# Nanobody design against a bacterial Rrf2 family transcriptional regulator

Target, an Rrf2 family regulator or one domain of it: MITRKTDYAIRCVLHLAESQKDVVMLDEIARKREISKSFLAKILQTLVKAGIVQSTRGKKGGFRLAKRAADISLLDVVESIEGPVSMNICAVDKKKCGLHSTCGVHPVWVEIRADVENRLRQMNFAELAASKKAVLNNKNIAS

Starting nanobody, numbered sequentially along its chain: DVQLQASGGGSVQAGGSLRLSCVASQNIENIKLVGWYRQVPGSQRERVALIYKGEPSYAGSVEGRFTISRDNAKNSIYLQMNNLKPEDSAVYYCRAVYRGSYWGQGTQVTVSS

Computed backbone of the complex, before any changes:
Amino acid sequence: MITRKTDYAIRCVLHLAESQKDVVMLDEIARKREISKSFLAKILQTLVKAGIVQSTRGKKGGFRLAKRAADISLLDVVESIEGPVSMNICAVDKKKCGLHSTCGVHPVWVEIRADVENRLRQMNFAELAASKKAVLNNKNIAS
Amino acid sequence: DVQLQASGGGSVQAGGSLRLSCVASQNIENIKLVGWYRQVPGSQRERVALIYKGEPSYAGSVEGRFTISRDNAKNSIYLQMNNLKPEDSAVYYCRAVYRGSYWGQGTQVTVSS
Repeated sequence: MITRKTDYAIRCVLHLAESQKDVVMLDEIARKREISKSFLAKILQTLVKAGIVQSTRGKKGGFRLAKRAADISLLDVVESIEGPVSMNICAVDKKKCGLHSTCGVHPVWVEIRADVENRLRQMNFAELAASKKAVLNNKNIAS
Repeated sequence: DVQLQASGGGSVQAGGSLRLSCVASQNIENIKLVGWYRQVPGSQRERVALIYKGEPSYAGSVEGRFTISRDNAKNSIYLQMNNLKPEDSAVYYCRAVYRGSYWGQGTQVTVSS
């Protein structure tokens, strides 16, 4: 399940991928996304730690992508915030599954998780930035 | 709307070369993303190479062997494929992203050992 923090992280990376500027200031992102600077700062720090974003020092501090936009997948950003993606309810909450080790449904959840991960891995931020209409068009992920 | 016409596919022995071409119906100078993708039956279409804001990027499996380029004067996108391997066999699709995503009709590449 995708969180508000993950949604904002995706939008931050997308903003950086679209930008013509070499370095984008925190204030610009915060204003354009209508997000508190403290919340945005936490998101950007997580992305820096994950090697997706690079910070610039100084009183005009800002951010840039640490890699080419085409080399950053949607999965990279989702996992940097949420940890390893798990769509397998049996793996996440054994009590909800009931019969996790002998369950005939468990192989189905493994396949669905792999397919979701694959789709997220195939989506990169160059493609997303070029298509202003395609960002997060999966209604099942929206919260 | 952008219409794309792909060509240049064919059969070639391993180690050979092919050059794919994709002609656009309109001026592509302002299109920020152009690319080549490929698909084998039963698999998802995968990125081979793209140019985003003038910067080319390649899938790891083709880096060093394939070269993407564009010629804005001819409204064309090219993929030079060198040192072809049997695993490169696929239908290759060109793509342009301009307010929407537009795809060519595909061109078959078959590499025999």

The structures and binding effects described here may be plausible, but all were computed and none was measured.

## Round 1: L50F and R95K

Substituting L50F in CDR2 and R95K in CDR3 was strongly disfavored by the calculation. In the starting design, the first baseline, binder Leu50 packed against target Ala70 and Glu127, while binder Arg95 formed a salt bridge with that same glutamate. The variant could not be placed reliably on the target. Phenylalanine is bulkier than leucine and lysine offers fewer hydrogen-bond donors than arginine, so either might have disturbed the surroundings of Glu127.

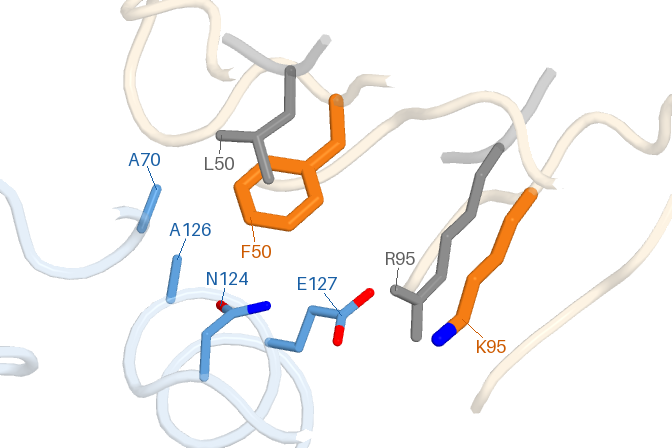
L50F and R95K beside target Ala70, Asn124, Ala126 and Glu127, with old side chains gray, new ones orange and target residues blue. Here and below, any dashes link polar atoms that lie close in one sampled model; the discussion ignores those that don't recur across predictions.

## Round 2: K32S, L33V and E55A

With K32S and L33V in CDR1 and E55A in CDR2, the design ranked far lower. Binder Lys32 and Glu55 had only grazed target Gln20 and Arg68, respectively, but binder Leu33 had rested on Ala126, Glu127 and Ala130 of a target helix. No dependable binding mode remained. The shorter valine may have left a gap against that helix, although the two lost charges could also have mattered.

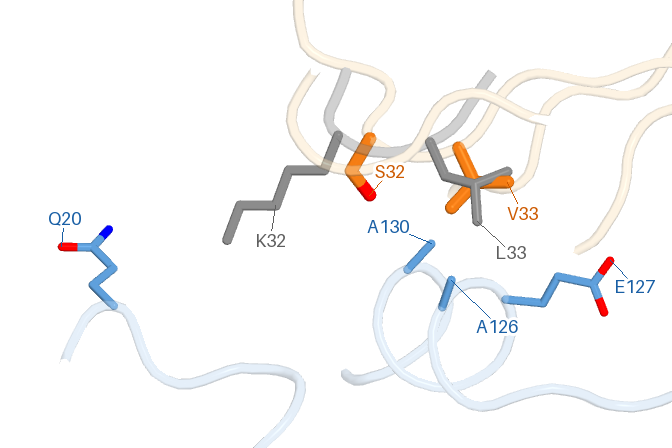
L33V and K32S with target Gln20, Ala126, Glu127 and Ala130.

## Round 3: S57N

The single CDR2 substitution S57N was expected to hurt binding badly. The hydroxyl of binder Ser57 had hydrogen-bonded to target Asp71, and with asparagine the model found no convincing complex. Asparagine can donate hydrogen bonds too, which suggested that the size and geometry of the donor mattered here.

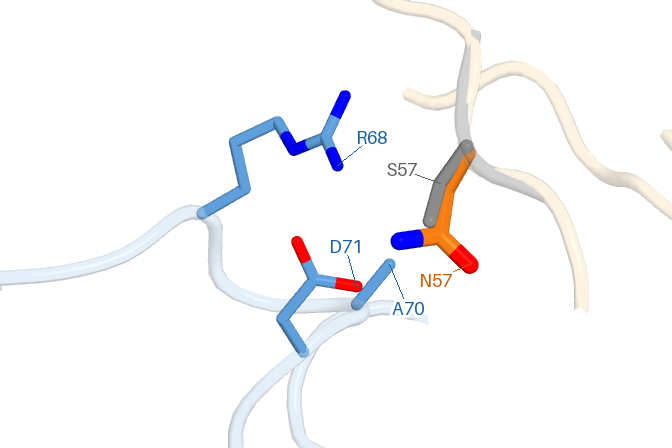
S57N, overlaid on the baseline pose, near target Arg68, Ala70 and Asp71.

## Round 4: L33V, L50T and S57T

The combination of L33V, L50T and S57T fell far below the baseline in the ranking. It shortened both binder leucines that packed around target Glu127 and added a methyl group beside the hydroxyl that bonded to target Asp71. The variant's placement was uncertain. Lost hydrophobic contact and crowding from three beta-branched side chains were both possible causes.

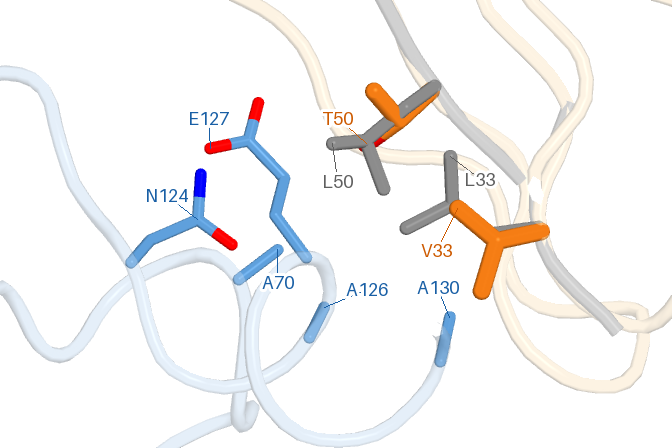
L33V and L50T, overlaid on the baseline pose, with target Ala70, Ala126, Glu127 and Ala130.

## Round 5: L33R, Y52L and R95H

The calculation heavily disfavored L33R, Y52L and R95H together. Binder Tyr52, in CDR2, had hydrogen-bonded to the backbone of target Ala17 while lying against Ala69, Ala126 and Ala130. Leucine cannot make that bond, Arg33 brought a charge to an alanine-rich patch, and the short, mostly neutral histidine was an unlikely replacement for Arg95 in the salt bridge. Any of these could explain why no credible pose emerged.

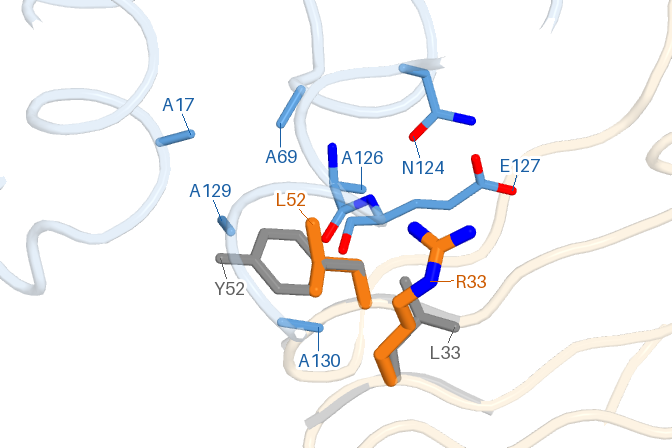
Y52L and L33R, overlaid on the baseline pose, among target Ala17, Ala69, Ala126, Glu127 and Ala130.

## Round 6: L50I, R95S and V97L

A variant carrying L50I, R95S and V97L ranked much lower. Serine removed the binder charge that had paired with target Glu127, isoleucine reshaped the packing residue at 50, and leucine enlarged CDR3's Val97, which had touched target Ala130. The complex was not modelled with confidence. Losing the salt bridge seemed the likeliest cause, but it was not tested alone.

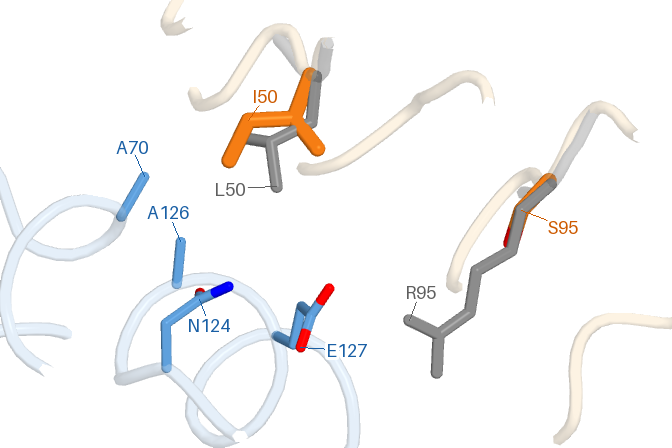
L50I and R95S, overlaid on the baseline pose, by target Ala70, Asn124, Ala126 and Glu127.

## Round 7: Y52M and R95K

Pairing Y52M with R95K was expected to hurt considerably. Methionine kept a hydrophobic side chain at binder position 52, but had neither the ring that covered the target's alanines nor the hydroxyl to reach the Ala17 backbone. Lysine preserved the charge facing target Glu127, yet the variant found no well-defined position.

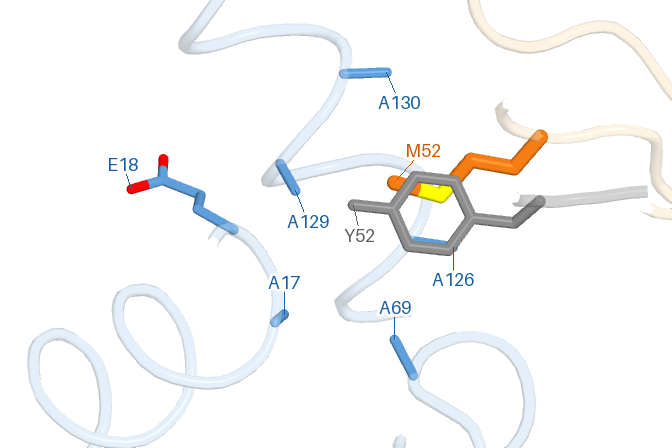
Y52M with target Ala17, Ala69, Ala126 and Ala130.

## Round 8: L50Y and R99Y

Two tyrosine substitutions, L50Y and R99Y, were strongly disfavored by the calculation. Binder Arg99, in CDR3, had held no lasting contact, whereas Leu50 had packed on target Ala70 and Glu127. Suspicion therefore leaned toward the larger ring at 50, but without a trustworthy pose this remained a guess.

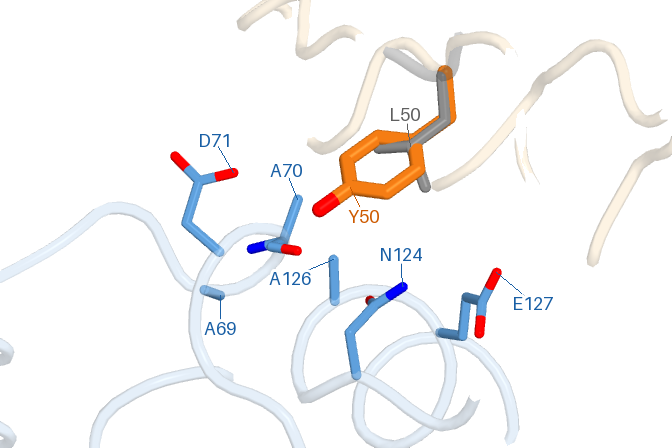
L50Y, overlaid on the baseline pose, near target Ala70, Asn124, Ala126 and Glu127.

## Round 9: L33W

On its own, L33W ranked far beneath the baseline. Binder Leu33 had fitted against target Ala126, Glu127 and Ala130, and tryptophan left the docking unresolved. Since alanines expose the helix backbone to close approach, the large indole may have held the two proteins apart.

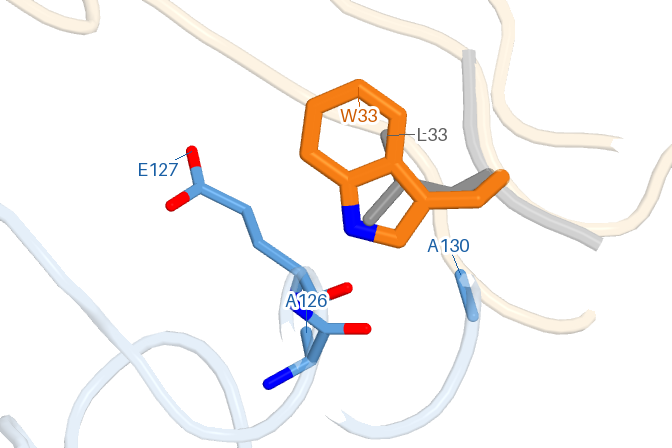
L33W, overlaid on the baseline pose, against target Ala126, Glu127 and Ala130.

## Round 10: K32L and S57E

K32L with S57E was expected to hurt substantially. Binder Lys32 had been marginal to the interface, but the second substitution replaced a hydrogen-bond donor to target Asp71 with a like-charged carboxylate. Repulsion was a reasonable explanation for the lack of a reliable complex, though Leu32 could have contributed. The starting design remained the baseline.

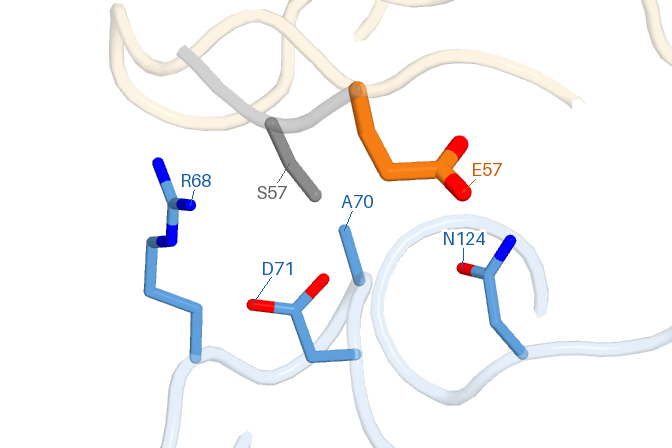
S57E beside target Arg68, Ala70, Asp71 and Asn124.

## Round 11: G100D

The CDR3 substitution G100D was favored by the calculation and became the baseline. Neither glycine nor aspartate at this binder position touched the target consistently, although binder Glu55 gained a salt bridge with target Arg68 elsewhere. Local contacts did not explain the result. Aspartate might have restrained the loop or complemented the target's lysine-rich C-terminal region from a distance.

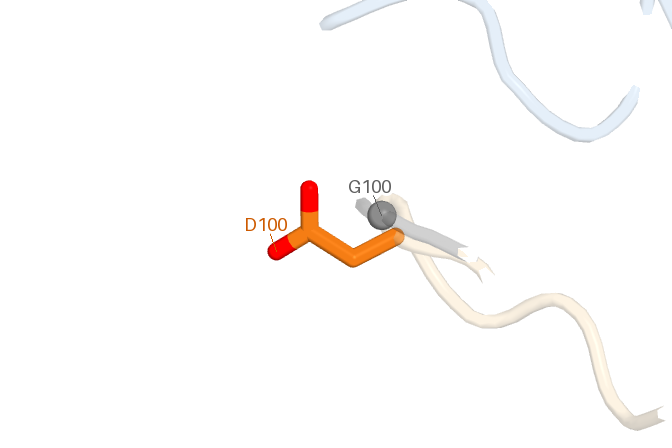
G100D, with no target residue near enough to be drawn.

## Round 12: N30D, V97L and R99G

Adding N30D, V97L and R99G was expected to help, and all three were carried forward. Binder Val97 had by then packed on target Ala130 and Ser131, and leucine extended that contact to Glu127. Binder Arg99 had merely brushed Ala130, Ser131 and Ala134, whereas Gly99 made a backbone-to-backbone hydrogen bond with Ala130. Position 30, in CDR1, had no stable contact before or after.

Glycine's flexibility plausibly let CDR3 settle against the end of the helix, although no substitution could be credited individually. V97L had also been present in round 6, so leucine itself was probably not the obstacle there.

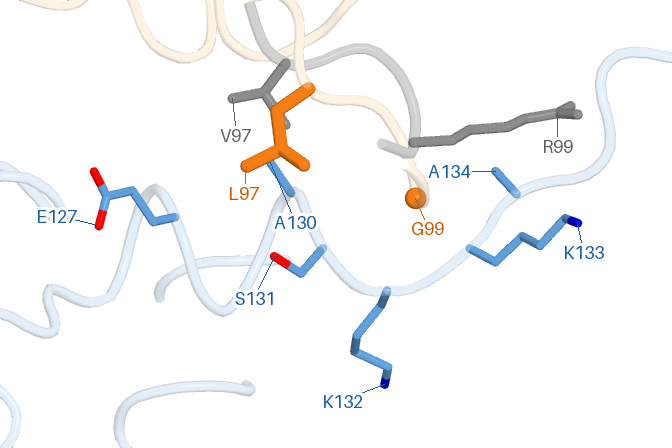
V97L and R99G along target Glu127, Ala130, Ser131, Lys133 and Ala134.

## Round 13: L97F and G99R

Substituting L97F and G99R made the design rank far lower, and neither was kept. Binder Phe97 retained target Ala130 and Ser131 but lost Glu127. Arg99 gave up the backbone bond to Ala130 and only skimmed Ala134. Farther away, binder Leu50 came off target Ala70, while binder Arg47 gained a salt bridge with target Asp71. The bulkier CDR3 appeared to have shifted the nanobody, at a cost the new ion pair did not repay.

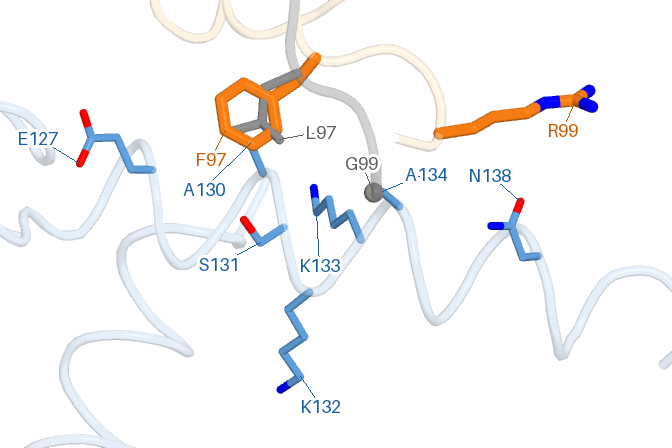
L97F and G99R with target Glu127, Ala130, Ser131 and Ala134.

## Round 14: Y98D and S101D

The calculation favored the CDR3 pair Y98D and S101D, which joined the baseline. Binder Tyr98 had packed on target Ala134, while Asp98 made only a glancing contact with Ala130. Position 101 had no persistent partner in either form. Direct contacts thus did not account for the gain, though a more acidic loop may have suited the nearby target Lys132 and Lys133.

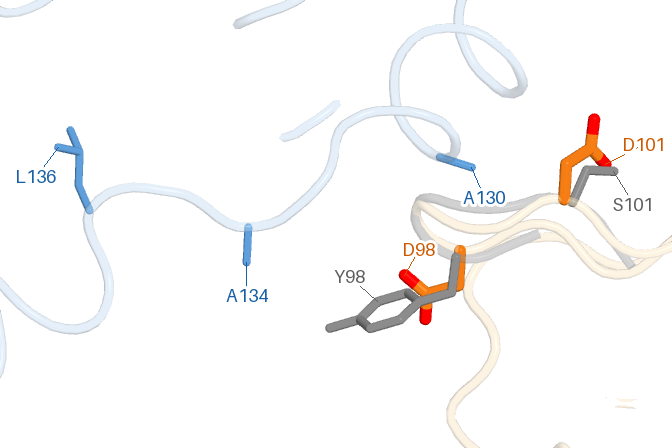
Y98D and S101D near target Ala130, Ala134 and Leu136.

## Round 15: S57H

S57H ranked lower and was dropped. Binder His57 packed against target Arg68 and Ala70, but the serine's hydrogen bond to Asp71 was gone. Together with round 3, this suggested that a small, well-placed hydroxyl was worth more here than added surface.

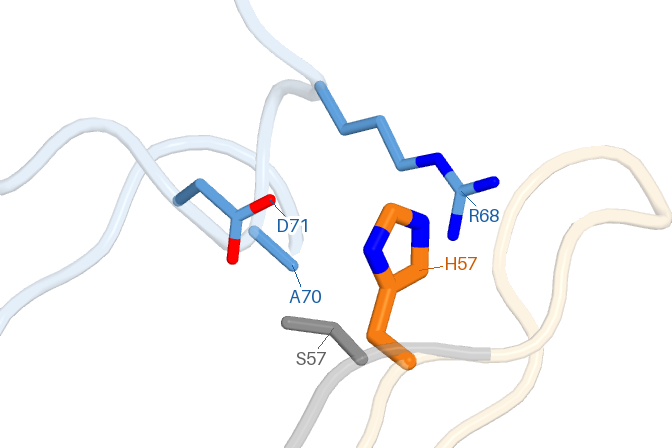
S57H with target Arg68, Ala70 and Asp71.

## Round 16: L50Y, P56K and R95K

L50Y, P56K and R95K together were expected to hurt greatly, and the baseline stood. Binder Leu50 had by this stage packed only on target Ala70. Tyr50 added packing on Ala126 and Glu127 and a hydrogen bond to Asn124. Binder Lys56 kept the proline's backbone bond to target Arg68, and Lys95 kept the salt bridge to Glu127.

The one contact lost was the packing of binder framework residue Tyr37 on Glu127, which hardly explained so large a drop. Subtle displacement around that glutamate or the loss of proline's rigidity may have outweighed the new contacts.

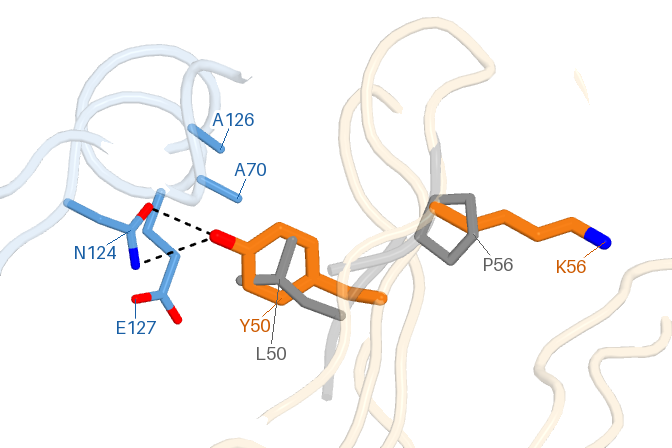
L50Y and P56K with target Ala70, Asn124, Ala126 and Glu127.

## The best design and what the target favors

The best design came from round 14 and carried N30D, V97L, Y98D, R99G, G100D and S101D. It ranked far higher than the start, with a confidently predicted interface.

Its sequence: DVQLQASGGGSVQAGGSLRLSCVASQNIEDIKLVGWYRQVPGSQRERVALIYKGEPSYAGSVEGRFTISRDNAKNSIYLQMNNLKPEDSAVYYCRALDGDDYWGQGTQVTVSS

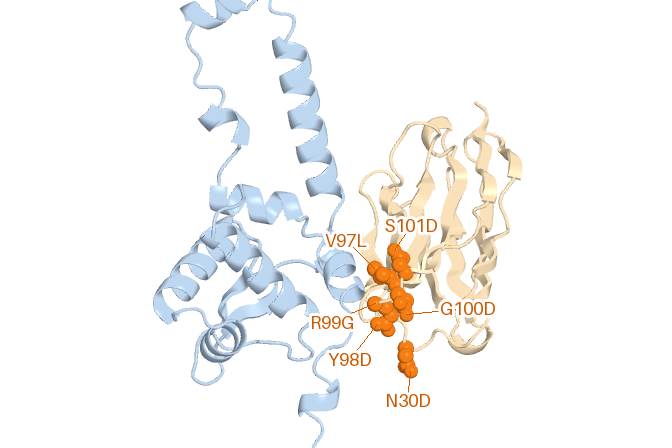
The whole final complex, with the target pale blue, the binder pale orange and side chains that differ from the start as orange spheres.

The predictions favored surrounding target Glu127 with binder Arg95 for a salt bridge, Tyr37 for a hydrogen bond, and Leu33 and Leu97 for packing. The target's alanines suited moderate hydrophobic bulk: both of those leucines met Ala130, as did binder Lys32, and Leu50 met Ala70. Binder Tyr52 covered Ala69, Ala126 and Ala129 while bonding to the Ala17 backbone. The other CDR2 anchors were Lys53 to the backbone of target Ala17 and Ser19, the Pro56 backbone to Arg68, and the small Ser57 hydroxyl to Asp71.

In CDR3, the predictions favored a loop with Gly99 bonded to the target's Ala130 backbone and aspartates around it, with Asp100 forming a salt bridge to target Lys133 in the final model. They argued against tryptophan at binder position 33 and larger side chains at 57. Every variant that replaced Leu50, Tyr52 or Arg95, or put phenylalanine at 97, also ranked far lower, though always alongside other substitutions.